Student: The site on this target, chorismate mutase from Rhodomicrobium, has a glycine within a helix, a bare spot among larger side chains. The binder is a nanobody, numbered sequentially rather than by an antibody scheme.

Target: MTTPRKAADCENMDQVRVEIDRVDDAILDLVAERFSYVDRAWQLKKNTHEATVPWRIRQVIDRVEARAKERDLPPELAVALWRQMIGWFIQYEEEKLAKRGEPKD

Starting binder: QVQLQESGGGLVQAGGSLRLSCAASGSGYRLNYMGWYRQAPGKEREFVATITRRRIAYYADSVKGRFTISRDNAKNTVYLQMNSLKPEDTAVYYCAVIALDKERGFALDFYWGQGTQVTVSS

Folding the sequences together gives this model.
Amino acid sequence: MTTPRKAADCENMDQVRVEIDRVDDAILDLVAERFSYVDRAWQLKKNTHEATVPWRIRQVIDRVEARAKERDLPPELAVALWRQMIGWFIQYEEEKLAKRGEPKD
Amino acid sequence: QVQLQESGGGLVQAGGSLRLSCAASGSGYRLNYMGWYRQAPGKEREFVATITRRRIAYYADSVKGRFTISRDNAKNTVYLQMNSLKPEDTAVYYCAVIALDKERGFALDFYWGQGTQVTVSS
Repeated sequence: MTTPRKAADCENMDQVRVEIDRVDDAILDLVAERFSYVDRAWQLKKNTHEATVPWRIRQVIDRVEARAKERDLPPELAVALWRQMIGWFIQYEEEKLAKRGEPKD
Repeated sequence: QVQLQESGGGLVQAGGSLRLSCAASGSGYRLNYMGWYRQAPGKEREFVATITRRRIAYYADSVKGRFTISRDNAKNTVYLQMNSLKPEDTAVYYCAVIALDKERGFALDFYWGQGTQVTVSS
């Protein structure tokens, strides 16, 4: 196991590709973890009457925009990624519910 | 794009009722949440009510029991029945929609109406 090479220290494309691949795997791990919490939240909503909803989605997007700025990541990229991910998970959860019948409460 | 057309605002005496409507138009979208926010003069916009595609409704504490949200999915229209109105309900009411863009892999978008004035006199 080798220490990751900093971007500024990469001397050729093979070295860049190795590090991008490592980072892509880490991103996938974190997205999968995020999905597990989203799926758990969906289960919990089925068992409560608490409001969930458009203002929380707005809060998440606003937070991501601000946190991207702190990291010198273009905020419009971060927002586009989170809008895609959040929308896809909503679609996924609703289709899963439709296939198995809607919970009563 | 989703376009929103609000109606039903106006002037009413305290204790009275109004029914707001918001019709959404546009193709290629799934309208997952439709709802209402309001903004009184000098205050921040606040949540009023929202309803899911499966007609599960959520309300702010200040309007529970007095307001009823509903939607007609065939018409892509959301309604807010406002009963027992109070002067503190005076505000501009905004239709709000969260939609998923089916042509862009269900990317999430937010849409706002232009607002309709509700004024409740003493």

Tutor: Every structure and binding effect we discuss is computed, and none is measured. Each variant makes replacements in the working design, the best binder so far.

Student: In CDR1, Arg30 forms a salt bridge with target Glu95, and Asn32 hydrogen-bonds to target Glu94. Does R30K+N32Y sacrifice binding strength?

Tutor: No, predicted strength is preserved, and the starting design stays. Lys30 hydrogen-bonds to target Gln91, while Tyr32 lies against target Trp42, Ile90 and Glu94. The new packing may offset the lost salt bridge.

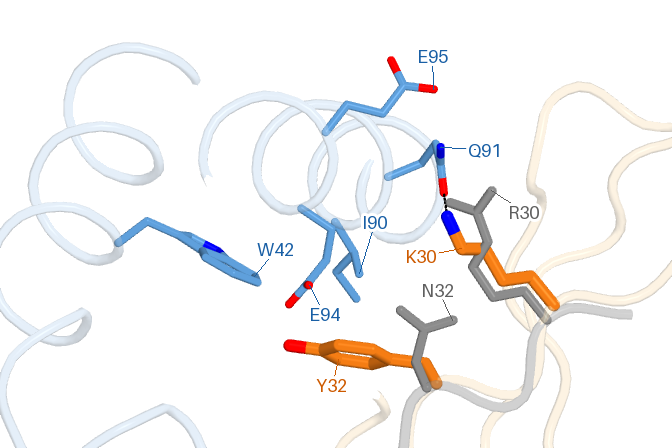
R30K+N32Y near target Trp42, Ile90, Gln91, Glu94 and Glu95, with old side chains gray, new ones orange and target residues blue. Throughout, dashed lines are the polar contacts of just the one model drawn; the description keeps to bonds found in a majority of the models.

Student: In CDR3, Leu100 covers target Gly87, Ile90 and Gln91, and Gly105 and Ala107 contact target Gln84. Leu108 meets target Ile57, Arg83 and Ile86, with a backbone hydrogen bond to that arginine. Your call on L100I+G105S+A107P+L108F: keep, cut, or indifferent?

Tutor: Cut; predicted binding worsens greatly. No reliable pose emerges. The loop may no longer fit, but no single replacement can be blamed.

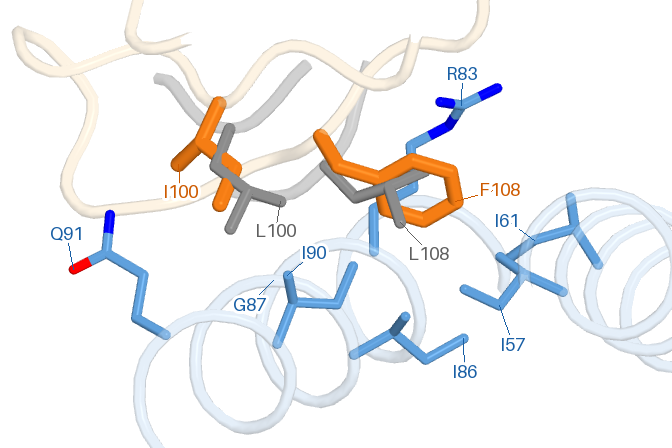
L100I and L108F near target Ile57, Arg83, Ile86, Gly87 and Ile90.

Student: Phe106 in CDR3 rests on target Gln91. Is F106T expected to keep, gain or lose binding?

Tutor: It is expected to lose a great deal, so it is dropped. The binder can't be placed with confidence. Perhaps the ring is missed, or threonine's branching near the backbone strains the loop.

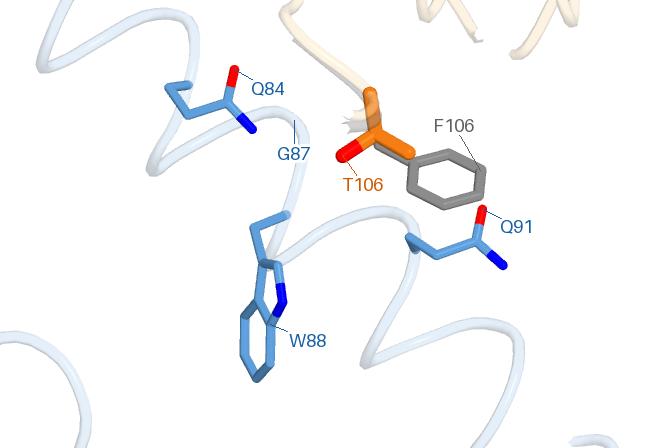
F106T near target Gln84, Gly87, Trp88 and Gln91.

Student: N32Y+F106Y changes the residues touching target Glu94 and Gln91. Where does it land relative to the working design?

Tutor: On par in the predictions, so it isn't adopted. Tyr32 keeps a hydrogen bond to target Glu94 and adds packing on Ile90, while Tyr106 still rests on target Gln91. Rings seem acceptable at both positions, though extra contacts elsewhere bring no evident gain.

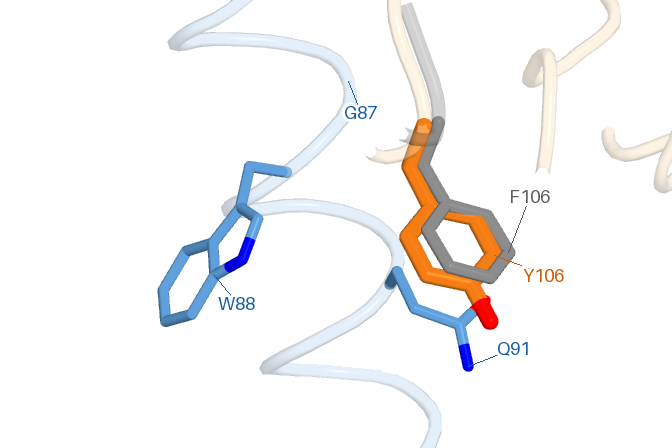
F106Y near target Gly87, Trp88 and Gln91.

Student: Asp109 in CDR3 forms a salt bridge with target Arg83. Does D109E strengthen the binder's hold?

Tutor: No, modelled binding stays roughly where it was, and so does the working design. The longer Glu109 makes no lasting contact, which suggests the bridge contributes little.

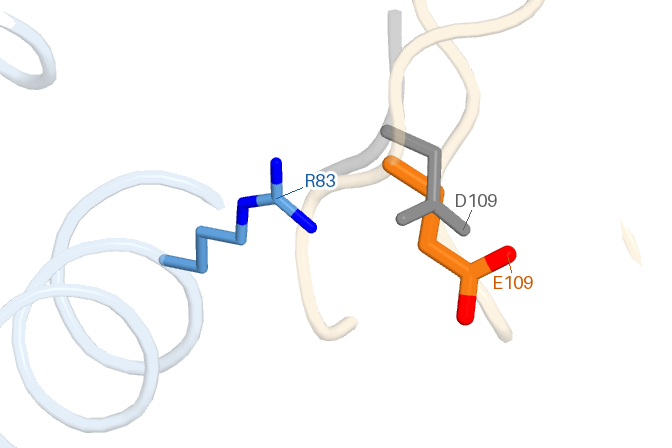
D109E near target Arg83.

Student: Tyr58 in CDR2 touches target Ala51. Ala107 and Leu108 sit around target Gln84 and Arg83, and Phe110 meets target Ile57, Arg58 and Ile61. Evaluate the effect of Y58L+A107G+L108F+F110Y on affinity.

Tutor: Predicted affinity falls sharply, and the variant is discarded. With no trustworthy pose, contacts can't explain it. L108F recurs in a large loss, but again in company.

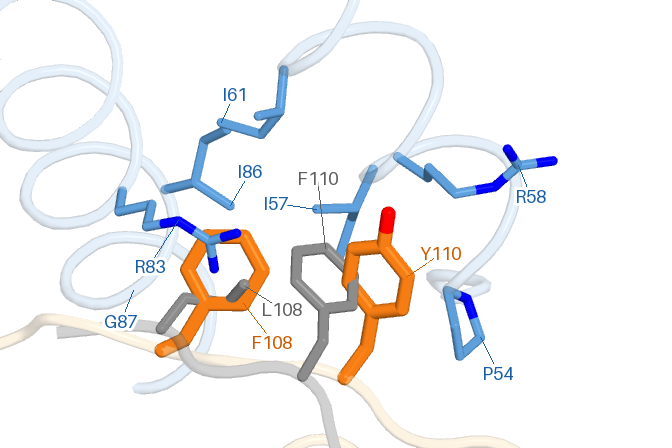
L108F and F110Y near target Ile57, Arg58, Ile61, Arg83 and Ile86.

Student: Tyr33 in CDR1 lies on target Pro54 and Ile57. Does N32Y+Y33W+F106Y+D109E, which also revisits the contacts with target Glu94, Gln91 and Arg83, sacrifice strength?

Tutor: No, predicted strength improves, and this becomes the working design. Trp33 spreads across target Ala51, Thr52, Val53 and Pro54, and hydrogen-bonds to the Thr52 backbone. Tyr32 meets target Ile90 and Glu94, Tyr106 stays on target Gln91, and Glu109 only grazes target Arg83. Binder Arg54 gains a salt bridge to target Glu94. Tryptophan's broad ring and NH donor plausibly suit this target loop, and the other replacements look neutral in earlier variants, but Y33W is not isolated here.

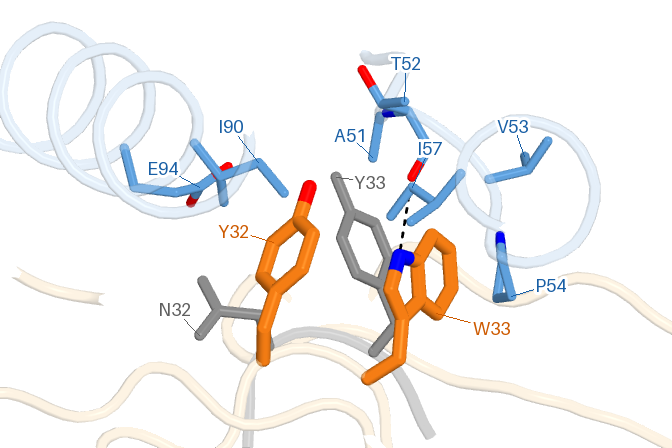
Y33W and N32Y near target Ala51, Thr52, Val53, Pro54, Ile90 and Glu94.

Student: Leu108 now touches target Ile57, Arg83, Ile86 and Gly87, and retains its backbone bond. Keep, cut, or indifferent on L108P?

Tutor: Cut; computed binding is far worse, with no dependable pose. Proline lacks a backbone NH and restricts the chain, so it probably disrupts the pairing with target Arg83 as well as leucine's packing.

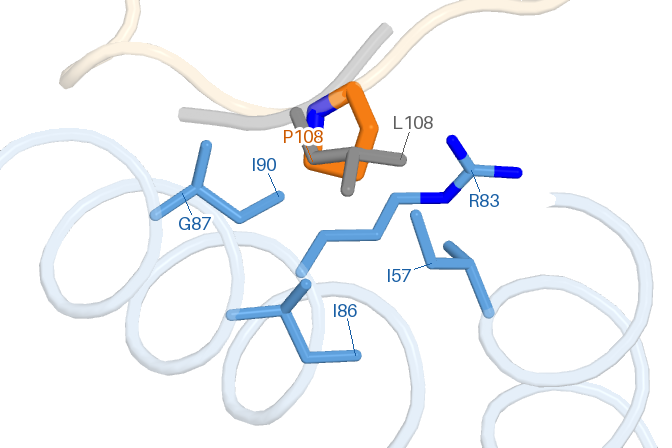
L108P near target Ile57, Arg83, Ile86 and Gly87.

Student: In CDR2, Thr50 touches target Pro54 and Ile56 touches target His49. Tyr32 and Leu108 sit as before. Should Y32F+T50S+I56N+L108I keep, gain or lose binding?

Tutor: It is predicted to lose binding and is set aside. Phe32 and Ile108 preserve most of the old contacts, but Ser50 and Asn56 lose theirs, and Trp33 lets go of target Ala51 and Thr52. A looser fit along that target loop may be the cause.

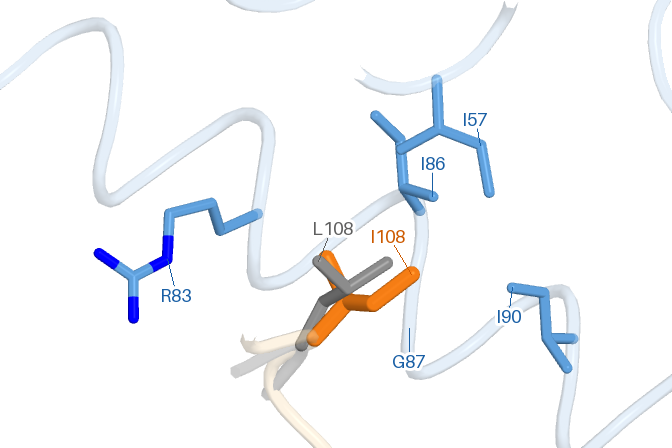
L108I near target Ile57, Arg83 and Ile86.

Student: Arg53 in CDR2 just brushes target Asp105, and Ile56 leans on target His49. Where does R53L+I56M land?

Tutor: Level with the working design in predicted binding, so nothing carries forward. Met56 still reaches target His49, and Leu53 finds no steady partner. The arginine appears dispensable.

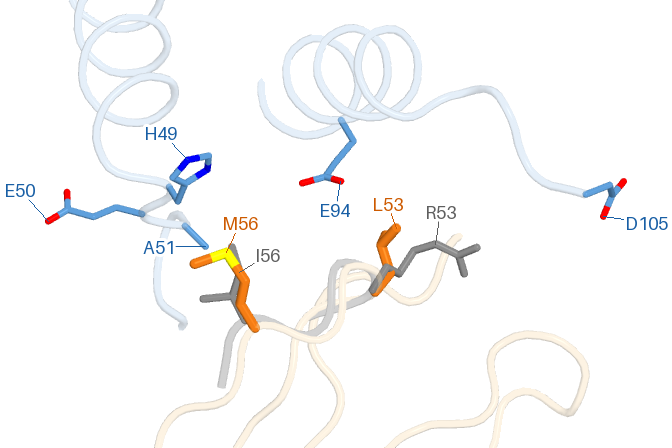
R53L+I56M near target His49, Glu50, Glu94 and Asp105.

Student: Tyr58 now lies against target Val53 and Trp55, Leu100 and Tyr106 share target Gln91, and Arg53 is hardly engaged. Does R53P+Y58H+L100A+Y106A strengthen the hold?

Tutor: No, modelled binding gets much weaker, and the variant is rejected. Its placement is uncertain. The alanines probably strip away useful packing, though the proline or histidine could also hurt.

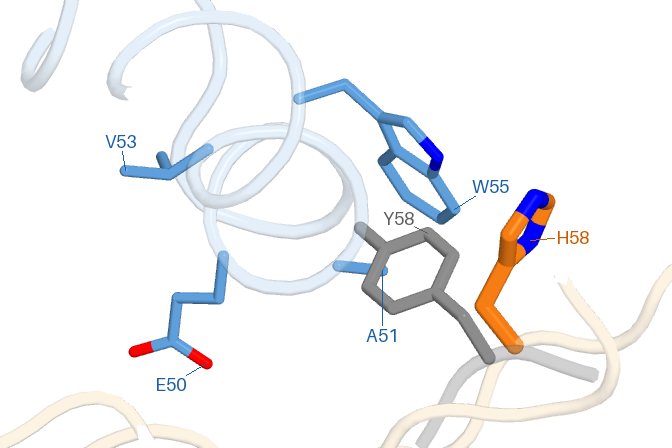
Y58H near target Glu50, Ala51, Val53 and Trp55.

Student: Arg30, Leu100 and Tyr106 all contact target Gln91, and Leu108 pairs with target Arg83. What does R30I+L100T+Y106S+L108H do to affinity?

Tutor: Computed affinity drops steeply, so the working design stands. No convincing pose appears. Making so much of CDR3's hydrophobic surface polar is a plausible cause.

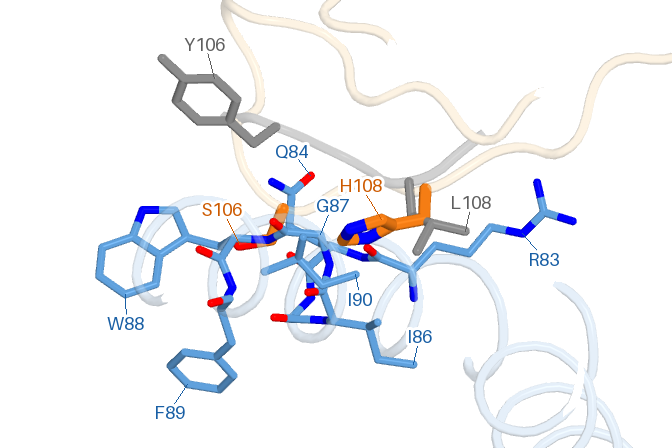
L108H and Y106S, laid onto the earlier design's pose, near target Arg83, Ile86, Gly87 and Trp88.

Student: The backbone of binder Gly105 hydrogen-bonds to target Gln84, and Phe110 rests on target Ile57. Does G105S+F110Y sacrifice strength?

Tutor: Yes, a large loss is predicted, and both are dropped. The pose is unresolved. Serine may disfavor a turn that glycine allows, or tyrosine may push a hydroxyl into a nonpolar spot; this pair can't separate the two.

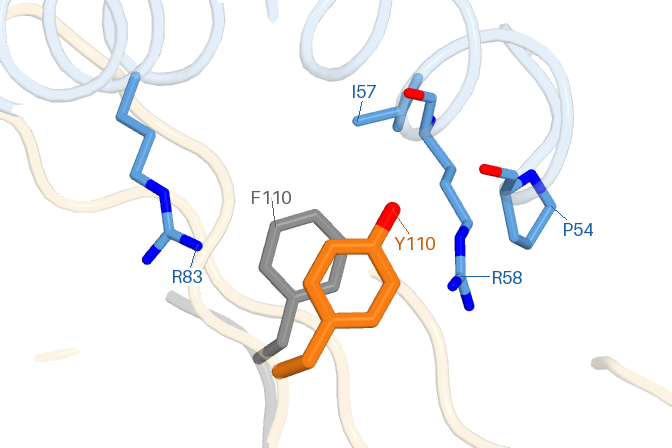
F110Y, laid onto the earlier design's pose, near target Pro54, Ile57, Arg58 and Arg83.

Student: Ala107 scarcely reaches target Arg83 and Gln84. What is your call on A107L?

Tutor: Keep; predicted binding improves, and Leu107 joins the working design. It settles against both target residues, although Leu108 loses contact with target Gly87. Arginine and glutamine have nonpolar stems beneath their polar tips, which leucine probably covers better than alanine can.

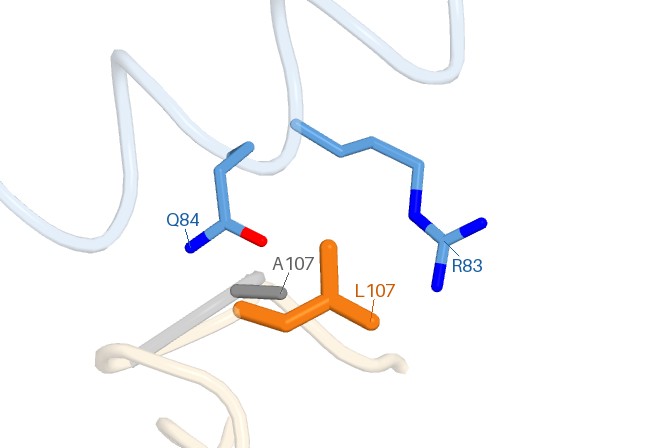
A107L near target Arg83 and Gln84.

Student: Tyr32 now hydrogen-bonds to target Thr52 and Glu94, Tyr58 touches target Val53 and Trp55, and Leu107 and Leu108 both meet target Arg83. Is Y32H+Y58H+L107V+L108F likely to keep, gain or lose binding?

Tutor: A heavy loss is expected, so it isn't kept. There is no credible pose to inspect. Every variant containing L108F fares badly, hinting that a ring is too bulky there, but other replacements always accompany it.

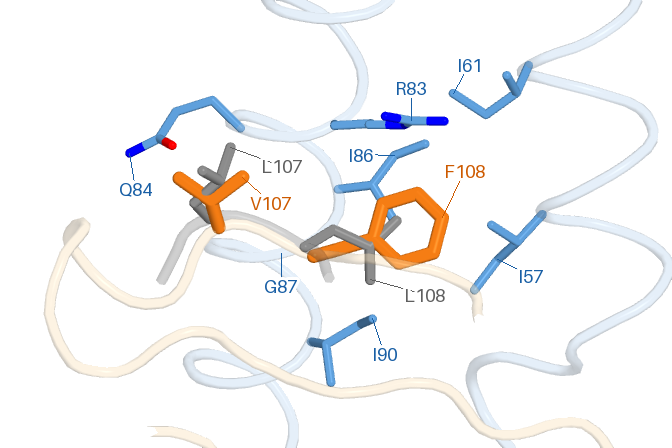
L107V and L108F near target Ile57, Arg83, Gln84 and Ile86.

Student: Leu100 still spans target Gly87, Ile90 and Gln91. Where does L100V land?

Tutor: Below the working design in predicted binding, so leucine stays. Val100 touches only target Gly87. Leucine's extra length apparently lets it cover the bare glycine and reach the next helical turn. Contacts gained elsewhere, including a salt bridge from Glu109 to target Arg83, don't compensate.

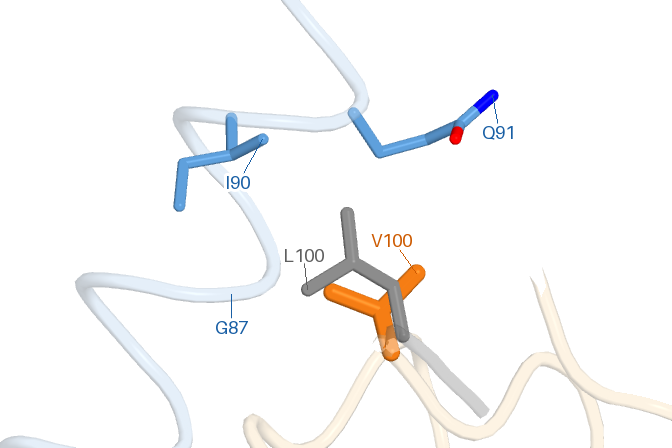
L100V near target Gly87, Ile90 and Gln91.

Student: Tyr106 lies against target Trp88 and Gln91. Does Y106G tighten the hold?

Tutor: No, predicted binding weakens, and tyrosine stays. Gly106 only skims the helix, and binder Tyr32 and Arg54 lose hydrogen bonds to target Glu94 and Glu50. Again the ring seems useful. The loss is milder than with F106T, perhaps because glycine fits the loop better or because the surrounding design differs.

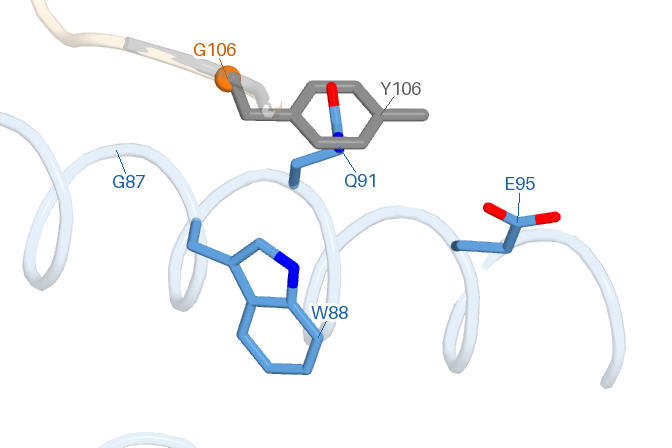
Y106G near target Gly87, Trp88, Gln91 and Glu95.

Student: Tyr32 has its hydrogen bonds to target Thr52 and Glu94 and also touches Ile90, while Arg53 just grazes target Pro103. Evaluate Y32F+R53S.

Tutor: Predicted affinity increases, making this the working design. Phe32 nestles against target Ala51, Ile90 and Glu94, and Ser53 has no stable contact. Binder Ile98 and Leu108 gain packing on target Ile57, as does Arg30 on target Glu94. The hydroxyl's bonds appear unnecessary, and the binder may sit more snugly, but neither replacement earns the credit alone.

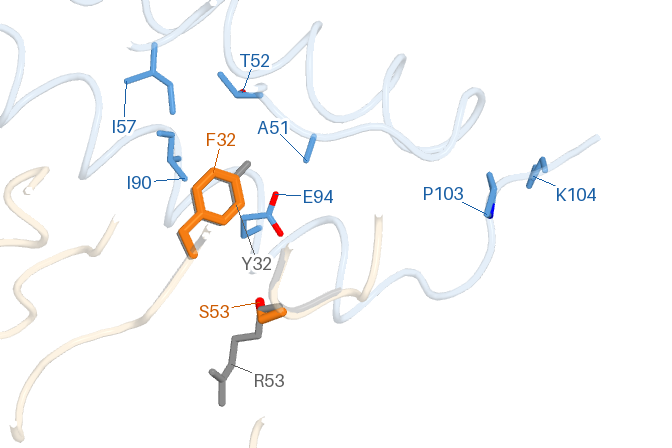
Y32F+R53S near target Ala51, Thr52, Ile90, Glu94 and Pro103.

Student: Which design comes out best overall?

Tutor: That one, carrying N32F+Y33W+R53S+F106Y+A107L+D109E relative to the start. It is predicted to bind far better, with a confidently modelled interface.

Final binder: QVQLQESGGGLVQAGGSLRLSCAASGSGYRLFWMGWYRQAPGKEREFVATITSRRIAYYADSVKGRFTISRDNAKNTVYLQMNSLKPEDTAVYYCAVIALDKERGYLLEFYWGQGTQVTVSS

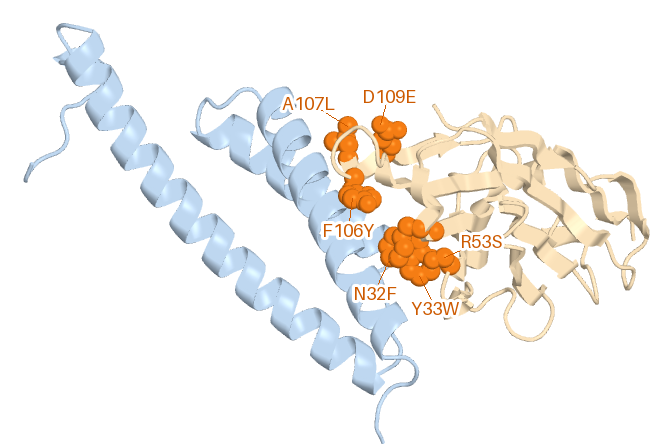
The final complex, with the target pale blue, the binder pale orange and side chains that differ from the start as orange spheres.

Student: What does this target want from a binder?

Tutor: The predictions favor well-fitted hydrophobic packing along the target helix from Arg83 to Glu94. In the binder, that means leucine's reach at 100 over target Gly87, an aromatic ring at 106 beside target Gln91, and leucine at 107 across target Arg83 and Gln84. Position 108 is best left a leucine, with its backbone free to pair with target Arg83.

They also favor phenylalanine at binder 32 and tryptophan at 33, facing the target stretch from Ala51 to Pro54, though both arrive alongside other replacements. Binder Phe47 and Tyr58 cover target Trp55, while binder Arg30 and Arg54 supply positive charge beside target Glu94. Binder positions 53 and 109 look more forgiving.

The predictions argue against shortening binder Leu100, removing the ring at 106 or putting proline at 108. Less certainly, since the evidence comes from combined replacements, they discourage rings at 108 and favor leaving Thr50, Tyr58, Gly105 and Phe110 alone.